Side-chain replacements in an antibody Fv against a Helicobacter pylori protein

The target is the Phage-Barnase-EndoU-ColicinE5/D-RelE like nuclease 3 domain-containing protein from Helicobacter pylori.

Target sequence: MIIEKASNKEVELLQDANLKHPEDVGASLNHEALNHIPKRHGVNSVNVRNGEIPITYEDIANYRDVVNNADEIIRSIGKGNKENITAFKQVNGYAVVVEQAVNRNSELVLKTMFKSNGDYKNNNAYKKFSSTGLNANAKVQP

Starting Fv, numbered sequentially along each of its heavy and light chains: VH: EVTLKESGPALVKPTQTLTLTCTFSGFSLRARLLQIGWIRQPPGKALEWLANIFYRPPNLYNPSLKNRLTISKDTSKNQVVLTMTNMDPVDTATYYCARFDDNAFDVWGQGTMVTVSS VL: DIQMTQSPSSLSASVGDRVTITCLASEDIDKYLAWYQQKPGKAPKLLIYAADKLQSGVPSRFSGSGSGTDYTLTISSLQPEDFATYYCQQSWDIPYTFGGGTKVEIK

Predicted starting complex, target first:
Amino acid sequence: MIIEKASNKEVELLQDANLKHPEDVGASLNHEALNHIPKRHGVNSVNVRNGEIPITYEDIANYRDVVNNADEIIRSIGKGNKENITAFKQVNGYAVVVEQAVNRNSELVLKTMFKSNGDYKNNNAYKKFSSTGLNANAKVQP
Amino acid sequence: EVTLKESGPALVKPTQTLTLTCTFSGFSLRARLLQIGWIRQPPGKALEWLANIFYRPPNLYNPSLKNRLTISKDTSKNQVVLTMTNMDPVDTATYYCARFDDNAFDVWGQGTMVTVSS
Amino acid sequence: DIQMTQSPSSLSASVGDRVTITCLASEDIDKYLAWYQQKPGKAPKLLIYAADKLQSGVPSRFSGSGSGTDYTLTISSLQPEDFATYYCQQSWDIPYTFGGGTKVEIK
């Protein structure tokens, strides 16, 4: 279900994507995300047992606040050649990471959300995407 | 009619940098979802994907080679350039450029053989 | 990396035979699979994309099937021009890996 329009920063990043109508992209939250995120990053998950701070359903319900106030958002190409937007929000000693993908209906769908100990620039997702992706606050020279 | 053609040196010495150019015609990278990729094939062996380039970043690289590869384009000349640093005899292969459309390489160049030897 | 295991590595067949080649992915690739034909000294030629869609200009005796991890290329009635090496390739996740190839030879 679409819950709000993509932010101006998200739309700016998606202008360069291979999409028919990047200006019409809506952010959506679906059943798969609500099942996946607690299993992988919730209080009883392996990742939390291994030191992650748990993601709650309240965190998931507020994921757009993380994206809209992120320290950095990065566009990259994910599995299935899908356009991804990953947001990083530093909160003192940990970062909140929100990963979204564009589907064929021009929806920016929540894929995963987790809290990562330490500086967000040390996170594996940041390292993976920062060298090949596009930051919202930078214009990429061709 | 869609065509692609590879050009570059046939012989490269170890440690040198290889620069290959793909000249294409009959389509534009600005067209929807089109990419150009580079694939190589050592003599008698299977194909290996190297990199894909879009009209706009990000480009995609084989992670095992990404520190050695750079893919770039000059859209005014309909050219894509692949640079591969620190060449070694194991990099001896036929190098192809090809159009990537609908998640497959639908049109290929003829290939160019690159030998890396002292 | 997603490994693509192709079988058989070679086969001998007669003109008119039905030929089946299989490709096994090390994880679910959601039909992001292509089949190519390559003749000696030539570039590969796309036959099938999206697991089961026939490329324009490819004869209808070629067909693809499969889902998940298991994929199949079928040649319903082998012709003299079909003696070649066949490759599968996944495009689900980088690196976009190819299978090891299947050489189809005249018996």
């Amino acid at each position: 279900m679409i819950i709000e329009k993509a932010s101006n920063k998200e739309v700016e990043l998606l202008q360069d994507a291979n999409l028919k109508h990047p200006e019409d992209v809506g952010a959506s939250l679906n059943h798969e995300a609500l099942n996946h995120i607690p299993k992988r990053h919730g209080v009883n998950s392996v990742n939390v047992r291994n030191g992650e701070i748990p993601i709650t359903y309240e965190d998931i319900a507020n994921y757009r606040d993380v994206v809209n106030n992120a320290d950095e958002i990065i566009r990259s190409i994910g599995k299935g050649n899908k356009e991804n937007i990953t947001a990083f929000k530093q909160v003192n000693g940990y970062a909140v990471v929100v990963e979204q993908a564009v589907n064929r209906n021009s929806e920016l769908v929540l894929k995963t959300m987790f809290k990562s100990n330490g500086d967000y620039k040390n996170n594996n997702a940041y390292k993976k995407f920062s060298s090949t992706g596009l930051n919202a606050n930078a214009k990429v020279q061709p | 009619e869609v065509t692609l053609k590879e050009s570059g040196p046939a012989l490269v010495k170890p440690t040198q940098t290889l620069t290959l150019t793909c000249t294409f015609s009959g389509f534009s990278l600005r067209a929807r979802l089109l990419q150009i990729g580079w694939i190589r094939q050592p003599p008698g062996k299977a194909l290996e994907w190297l990199a894909n380039i879009f009209y706009r970043p990000p480009n995609l690289y084989n992670p095992s080679l990404k520190n050695r590869l750079t893919i770039s384009k000059d859209t005014s000349k309909n050219q894509v350039v692949l640079t591969m640093t620190n060449m070694d005899p194991v990099d001896t292969a036929t190098y192809y450029c090809a159009r990537f459309d609908d998640n497959a390489f639908d049109v290929w160049g003829q290939g160019t053989m690159v030998t890396v030897s002292s | 990396d997603i490994q693509m295991t192709q079988s058989p590595s070679s086969l001998s067949a007669s003109v008119g035979d039905r030929v089946t080649i299989t490709c096994l992915a090390s994880e679910d690739i959601d039909k992001y699979l292509a089949w190519y034909q390559q003749k000696p000294g030539k570039a590969p030629k796309l036959l099938i994309y999206a697991a089961d869609k026939l490329q324009s200009g490819v004869p209808s005796r070629f067909s693809g099937s499969g889902s998940g991890t298991d994929y199949t290329l079928t040649i319903s009635s082998l012709q003299p021009e079909d003696f070649a090496t066949y490759y599968c390739q996944q495009s689900w996740d980088i690196p976009y890996t190819f299978g090891g190839g299947t050489k189809v030879e005249i018996k």

All structures and outcomes described here come from computation, and none has been measured in an experiment.

What does heavy F100M do in CDR-H3? It is predicted to be harmless, and the starting design remains the incumbent, the best so far. Phenylalanine and methionine both merely graze target N81, which suggests that the aromatic ring contributes little here.

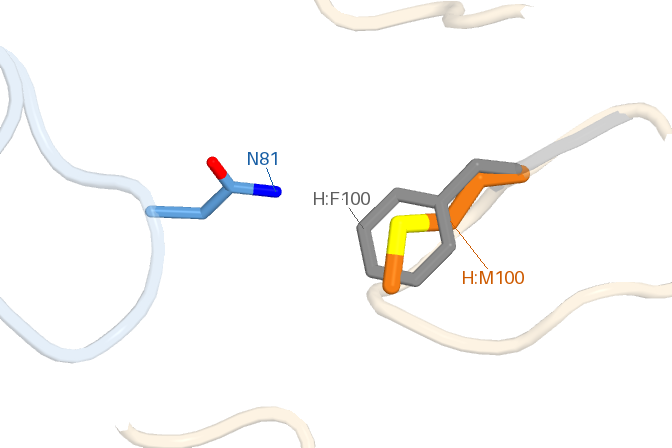
Heavy F100M beside target N81, with the old side chain in gray, the new one in orange and the target in blue. Only one of the repeated predictions is pictured each time, with dashes for its possible hydrogen bonds; the text follows the consensus of the predictions, so the two can differ.

How do heavy P58Q in CDR-H2 and heavy N103Q in CDR-H3 fare together? They are predicted to be harmless and are not kept. Heavy Q58 rests against target L134 in place of proline's faint contacts, while heavy Q103 gives up a marginal touch on target N81. As the pose shifts, heavy R56 gains a salt bridge to target E83 but nears the like-charged target R75, so gains and losses may cancel.

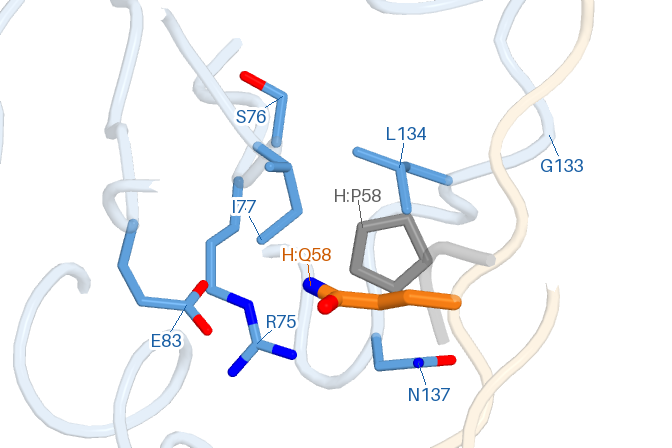
Heavy P58Q near target R75, I77, E83 and L134.

What follows from heavy A31E in CDR-H1 with heavy N59P in CDR-H2? The pair is predicted to be helpful, and this candidate becomes the incumbent. Heavy E31 brushes target D16 and A17, where alanine had no steady contact, and heavy P59 drops a faint contact with target T132. The pose shifts, letting heavy L33 form a backbone hydrogen bond with target D16 and lie against target I77 and E83. That new seating may explain the gain, though neither replacement can be credited alone.

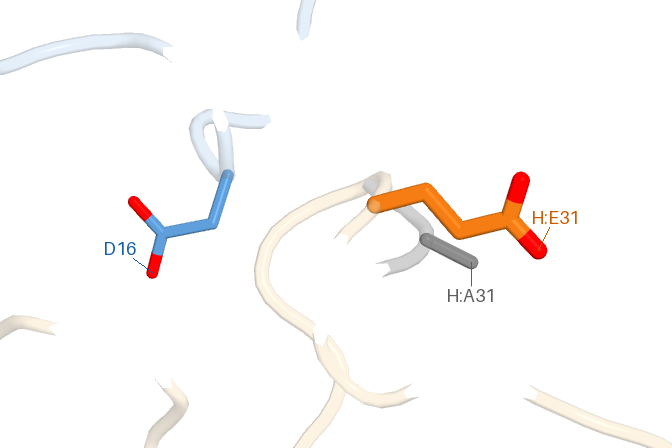
Heavy A31E beside target D16.

What if heavy Y55D in CDR-H2 accompanies light D93F in CDR-L3? This is predicted to be very harmful, and no reliable pose emerges. In the incumbent, heavy Y55 lies against target D16, which an aspartate could repel. Light D93 forms a salt bridge with target K79, which phenylalanine cannot do.

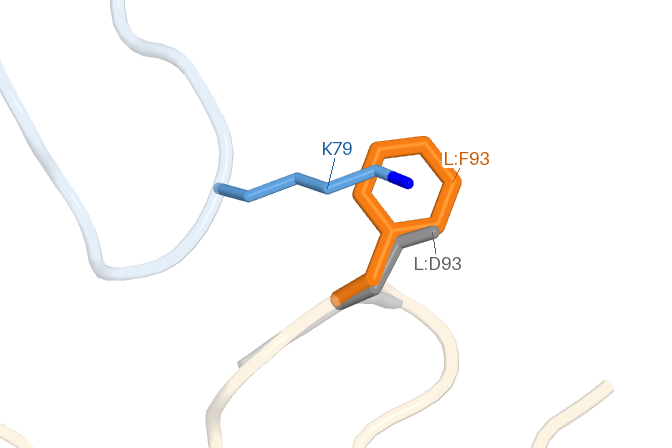
Light D93F beside target K79.

How does the Fv respond to heavy F54N in CDR-H2 plus heavy F100S? The candidate is predicted to be very harmful to binding and cannot be placed with confidence. Heavy F54 had covered target I77, a hydrophobic partner poorly suited to asparagine. Heavy F100 had only grazed target N81, but serine there may also contribute.

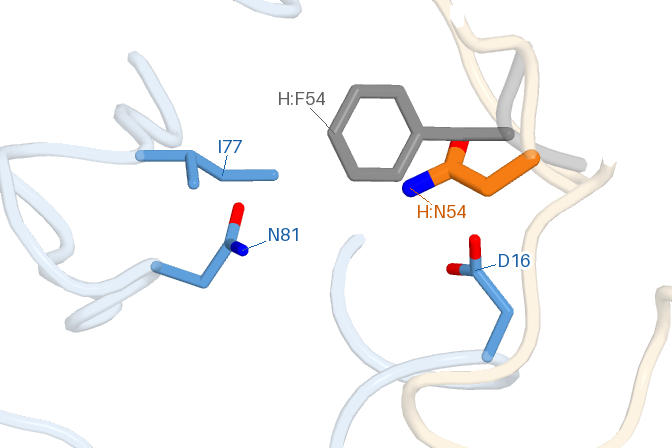
Heavy F54N among target D16, I77 and N81.

What comes of heavy L33N in CDR-H1 with heavy R56Y in CDR-H2? They are predicted to be severely harmful. In a shifted pose, heavy N33 loses leucine's backbone bond to target D16 and its packing with target I77 and E83. Heavy Y56 still meets target D16, but lacks arginine's hydrogen bonds to target Q15 and D16 and its contact with target L134.

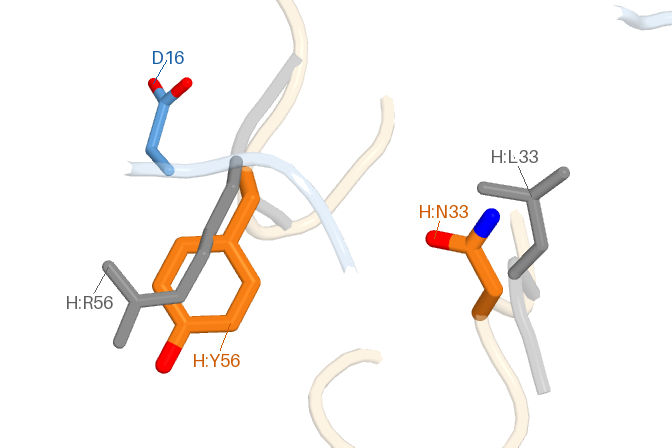
Heavy R56Y and L33N near target D16.

What about heavy Q35I in CDR-H1 with heavy R56N? This pair is predicted to be very harmful, leaving the pose uncertain. Heavy Q35 had only skimmed target N81, whereas heavy R56 had spanned target Q15, D16 and L134. Asparagine may be too short for that role, although its effect is not isolated.

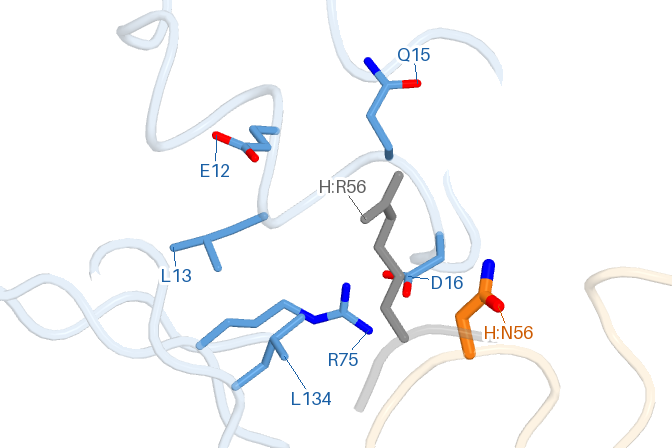
Heavy R56N near target Q15, D16, R75 and L134.

What does heavy E31H do alone? It is predicted to be harmful. Histidine loses glutamate's faint contacts with target D16 and A17. The backbone bonds from heavy L33 and R56 to target D16 also go, as does the bond from heavy N103 to target N81. This peripheral position seems to influence how the other residues sit.

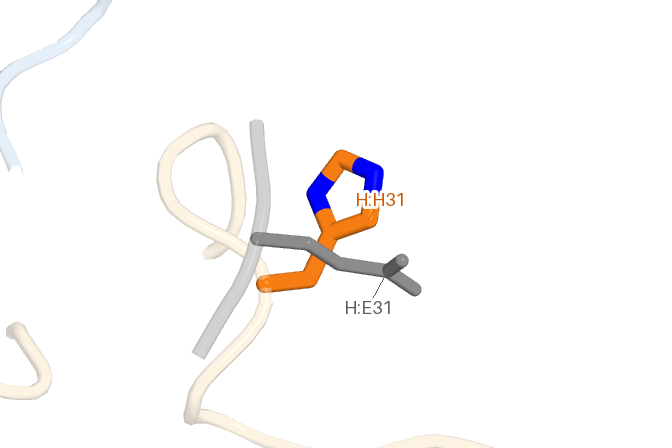
Heavy E31H, with no target residue close enough to be drawn.

What happens when heavy E31A is paired with heavy L34V, also in CDR-H1? The combination is predicted to be very harmful. Neither new side chain contacts the target steadily, nor did heavy L34, yet heavy L33 loses its hold on target D16, I77 and E83. The damage is probably indirect, through the shape of the loop.

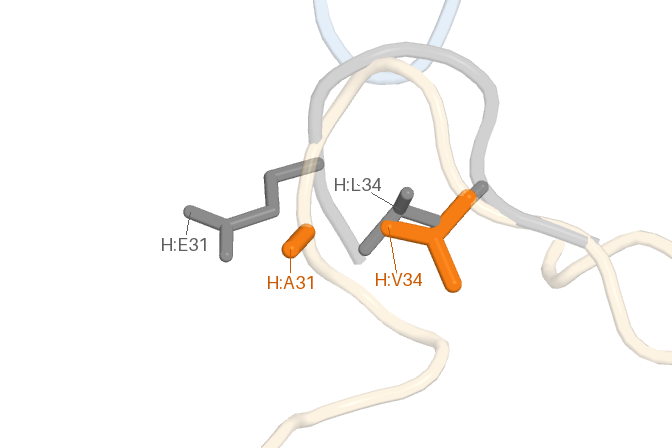
Heavy E31A and L34V, with no target residue near enough to show.

How does a candidate with heavy E31Y and, in CDR-H2, heavy L60Q compare? The replacements are predicted to be helpful, and both enter the incumbent. Tyrosine brushes target D16 and A17 as glutamate did, and heavy position 60 has no steady contact before or after, so their own contacts do not explain the gain. Nearby, heavy R56 trades a hydrogen bond to target Q15 for one to the backbone of target L13.

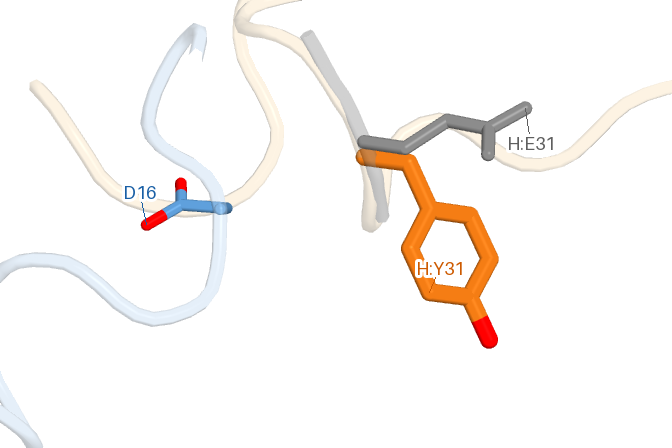
Heavy E31Y beside target D16.

What is the effect of heavy R30S in CDR-H1 with heavy P57F in CDR-H2? It is predicted to be harmful. Phenylalanine extends proline's contact with target I77 to target R75, S76, G133 and L134, while serine loses arginine's slight touch on target Q15 and D16. Heavy Y55 leaves target D16, and heavy R56 loses its bond to the backbone of target E12. These losses may outweigh the broader packing.

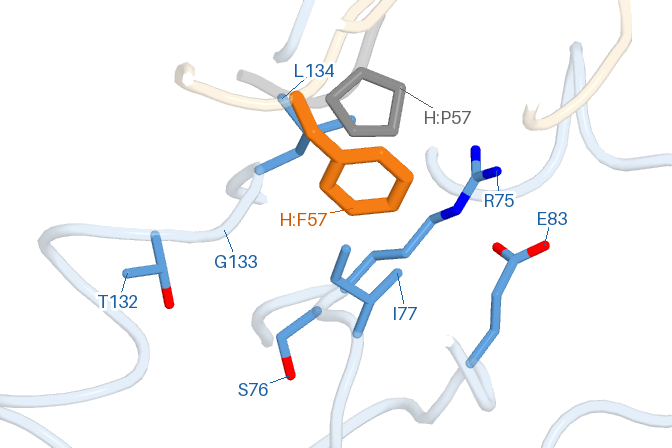
Heavy P57F among target R75, S76, I77, G133 and L134.

Where does heavy R30M with light Y96R in CDR-L3 lead? The pair is predicted to be harmless, and the incumbent stands. Methionine grazes target Q15 and D16 as arginine did, and light R96 takes over tyrosine's hydrogen bond to target N81. Preserved contacts plausibly account for the tolerance.

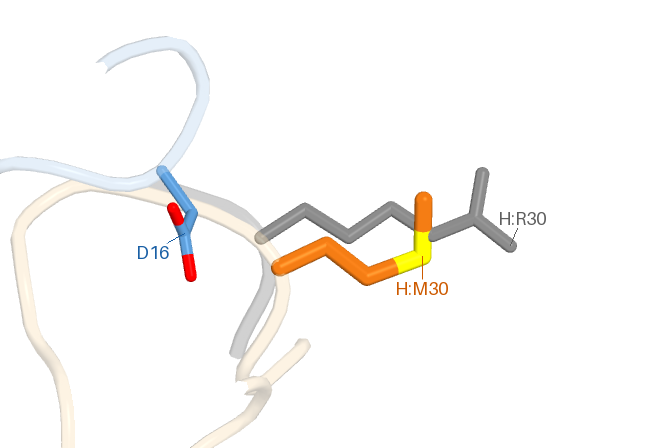
Heavy R30M beside target D16.

What do heavy L33V and heavy R56K do together? They are predicted to be very harmful, despite their conservative chemistry. The pose shifts, and heavy V33 meets target N18, L19 and K20 instead of target D16, I77, N81 and E83. Heavy K56 still touches target D16, but without arginine's salt bridge or its bonds to the backbone of target E12 and L13. Lysine's single amine may be unable to reproduce the guanidinium's network.

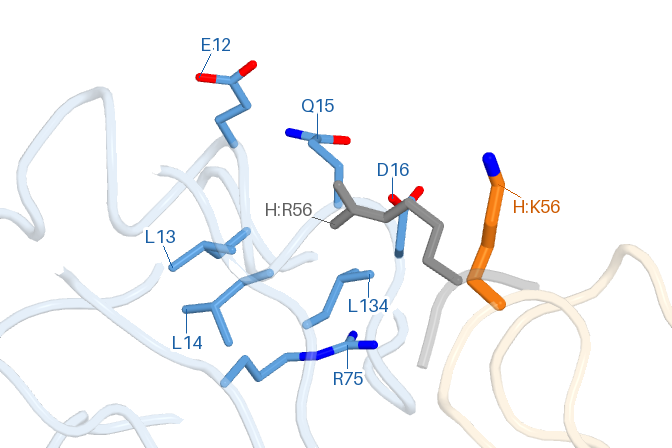
Heavy R56K near target E12, L13, D16 and L134.

How does heavy D102S in CDR-H3 fare with light W92D in CDR-L3? The pair is predicted to be severely harmful, with no dependable pose. Heavy D102 had no steady target contact, but light W92 lay across target K79 and G80 and shared a backbone bond with the latter. Losing that broad ring is a plausible cause, though heavy D102 could matter for its own loop.

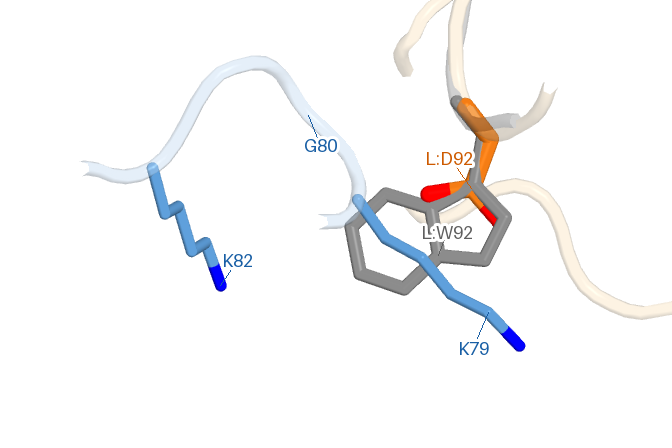
Light W92D near target K79, G80 and K82.

What results from heavy R32S in CDR-H1 with light S91Y in CDR-L3? This is predicted to be very harmful. Tyrosine presses more fully against target G80 than serine did, but heavy S32 loses arginine's backbone bond with target A17 and only skims target N18. The pose shifts, and heavy L33 parts from target D16, I77 and E83. Either replacement could be unseating CDR-H1.

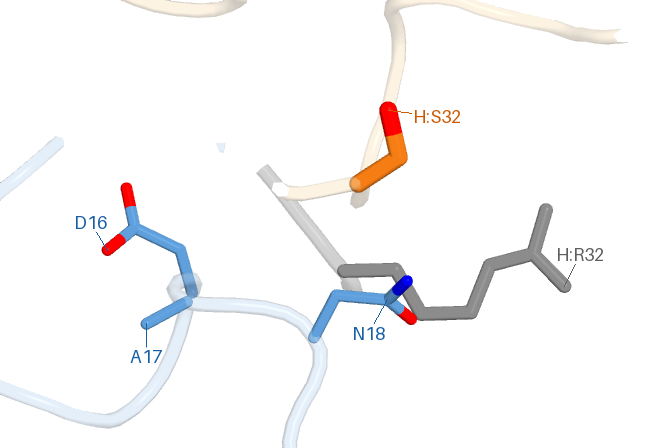
Heavy R32S near target D16, A17 and N18.

And if heavy R32S comes with light Y32A in CDR-L1? That combination is also predicted to be very harmful, and its placement is unresolved. It alters the residue bonded to target A17 and removes a ring resting on target G80. Heavy R32S is suspect in both candidates, but is never tested alone.

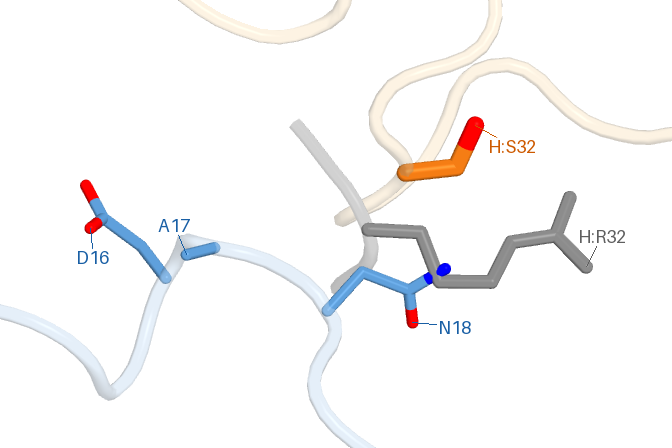
Heavy R32S alongside target D16, A17 and N18.

What does heavy P57L do by itself? It is predicted to be helpful and joins the incumbent. Leucine keeps the contact with target I77 and adds target R75, G133 and L134. Light D30 gains a salt bridge to target K82 and light Y32 settles against the same lysine, although heavy R56 sheds some packing. Leucine seems to fill this patch better than proline. Phenylalanine reached it too, so that candidate's decline may reflect either the ring's bulk or the accompanying heavy R30S.

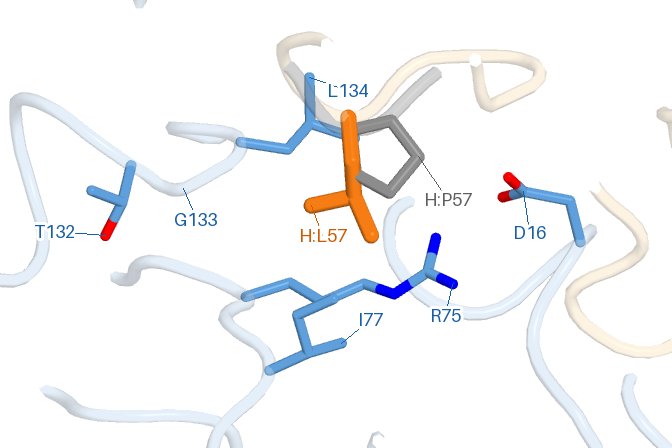
Heavy P57L among target R75, I77, G133 and L134.

This candidate is the overall best and is predicted to bind far better than the starting design, from which it differs by heavy A31Y, P57L, N59P and L60Q.

Final sequence: VH: EVTLKESGPALVKPTQTLTLTCTFSGFSLRYRLLQIGWIRQPPGKALEWLANIFYRLPPQYNPSLKNRLTISKDTSKNQVVLTMTNMDPVDTATYYCARFDDNAFDVWGQGTMVTVSS VL: DIQMTQSPSSLSASVGDRVTITCLASEDIDKYLAWYQQKPGKAPKLLIYAADKLQSGVPSRFSGSGSGTDYTLTISSLQPEDFATYYCQQSWDIPYTFGGGTKVEIK

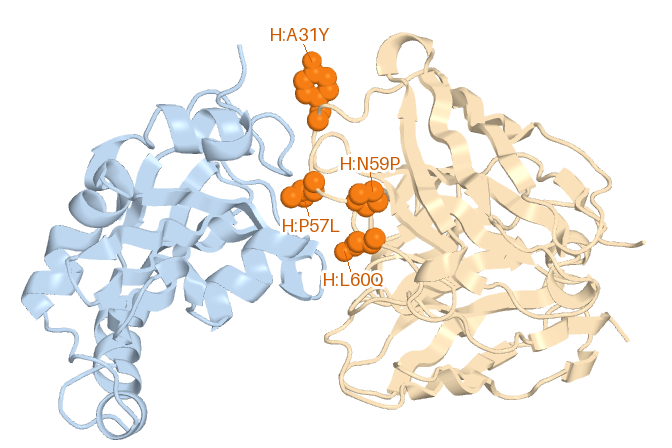
The whole final complex, with the target in pale blue, the binder in pale orange and side chains that differ from the start as orange spheres.

The predictions favor a binder that holds target E12 to N18 with its heavy chain. Heavy R32 and L33 make backbone bonds to target A17 and D16, and heavy Y55 lays a ring against target D16. Arginine at heavy 56 supplies salt bridges to target E12 and D16 along with bonds to the target backbone. Around target I77 and L134, the favored side chains are hydrophobic: heavy F54 and heavy L57, the only gain traced to a single replacement. Heavy Y31, P59 and Q60 arrived in pairs of replacements, and any benefit from them appears indirect.

At target K79 to K82, the models favor aromatic light W92 and Y32, acidic light D30 and D93, and a hydrogen-bonding partner for target N81 at light 96, either tyrosine or arginine. They argue against shortening heavy R32, L33 or R56, putting histidine at heavy 31, or exchanging the rings of heavy F54, heavy Y55, light Y32 and light W92 for small side chains, though most of these warnings rest on paired replacements.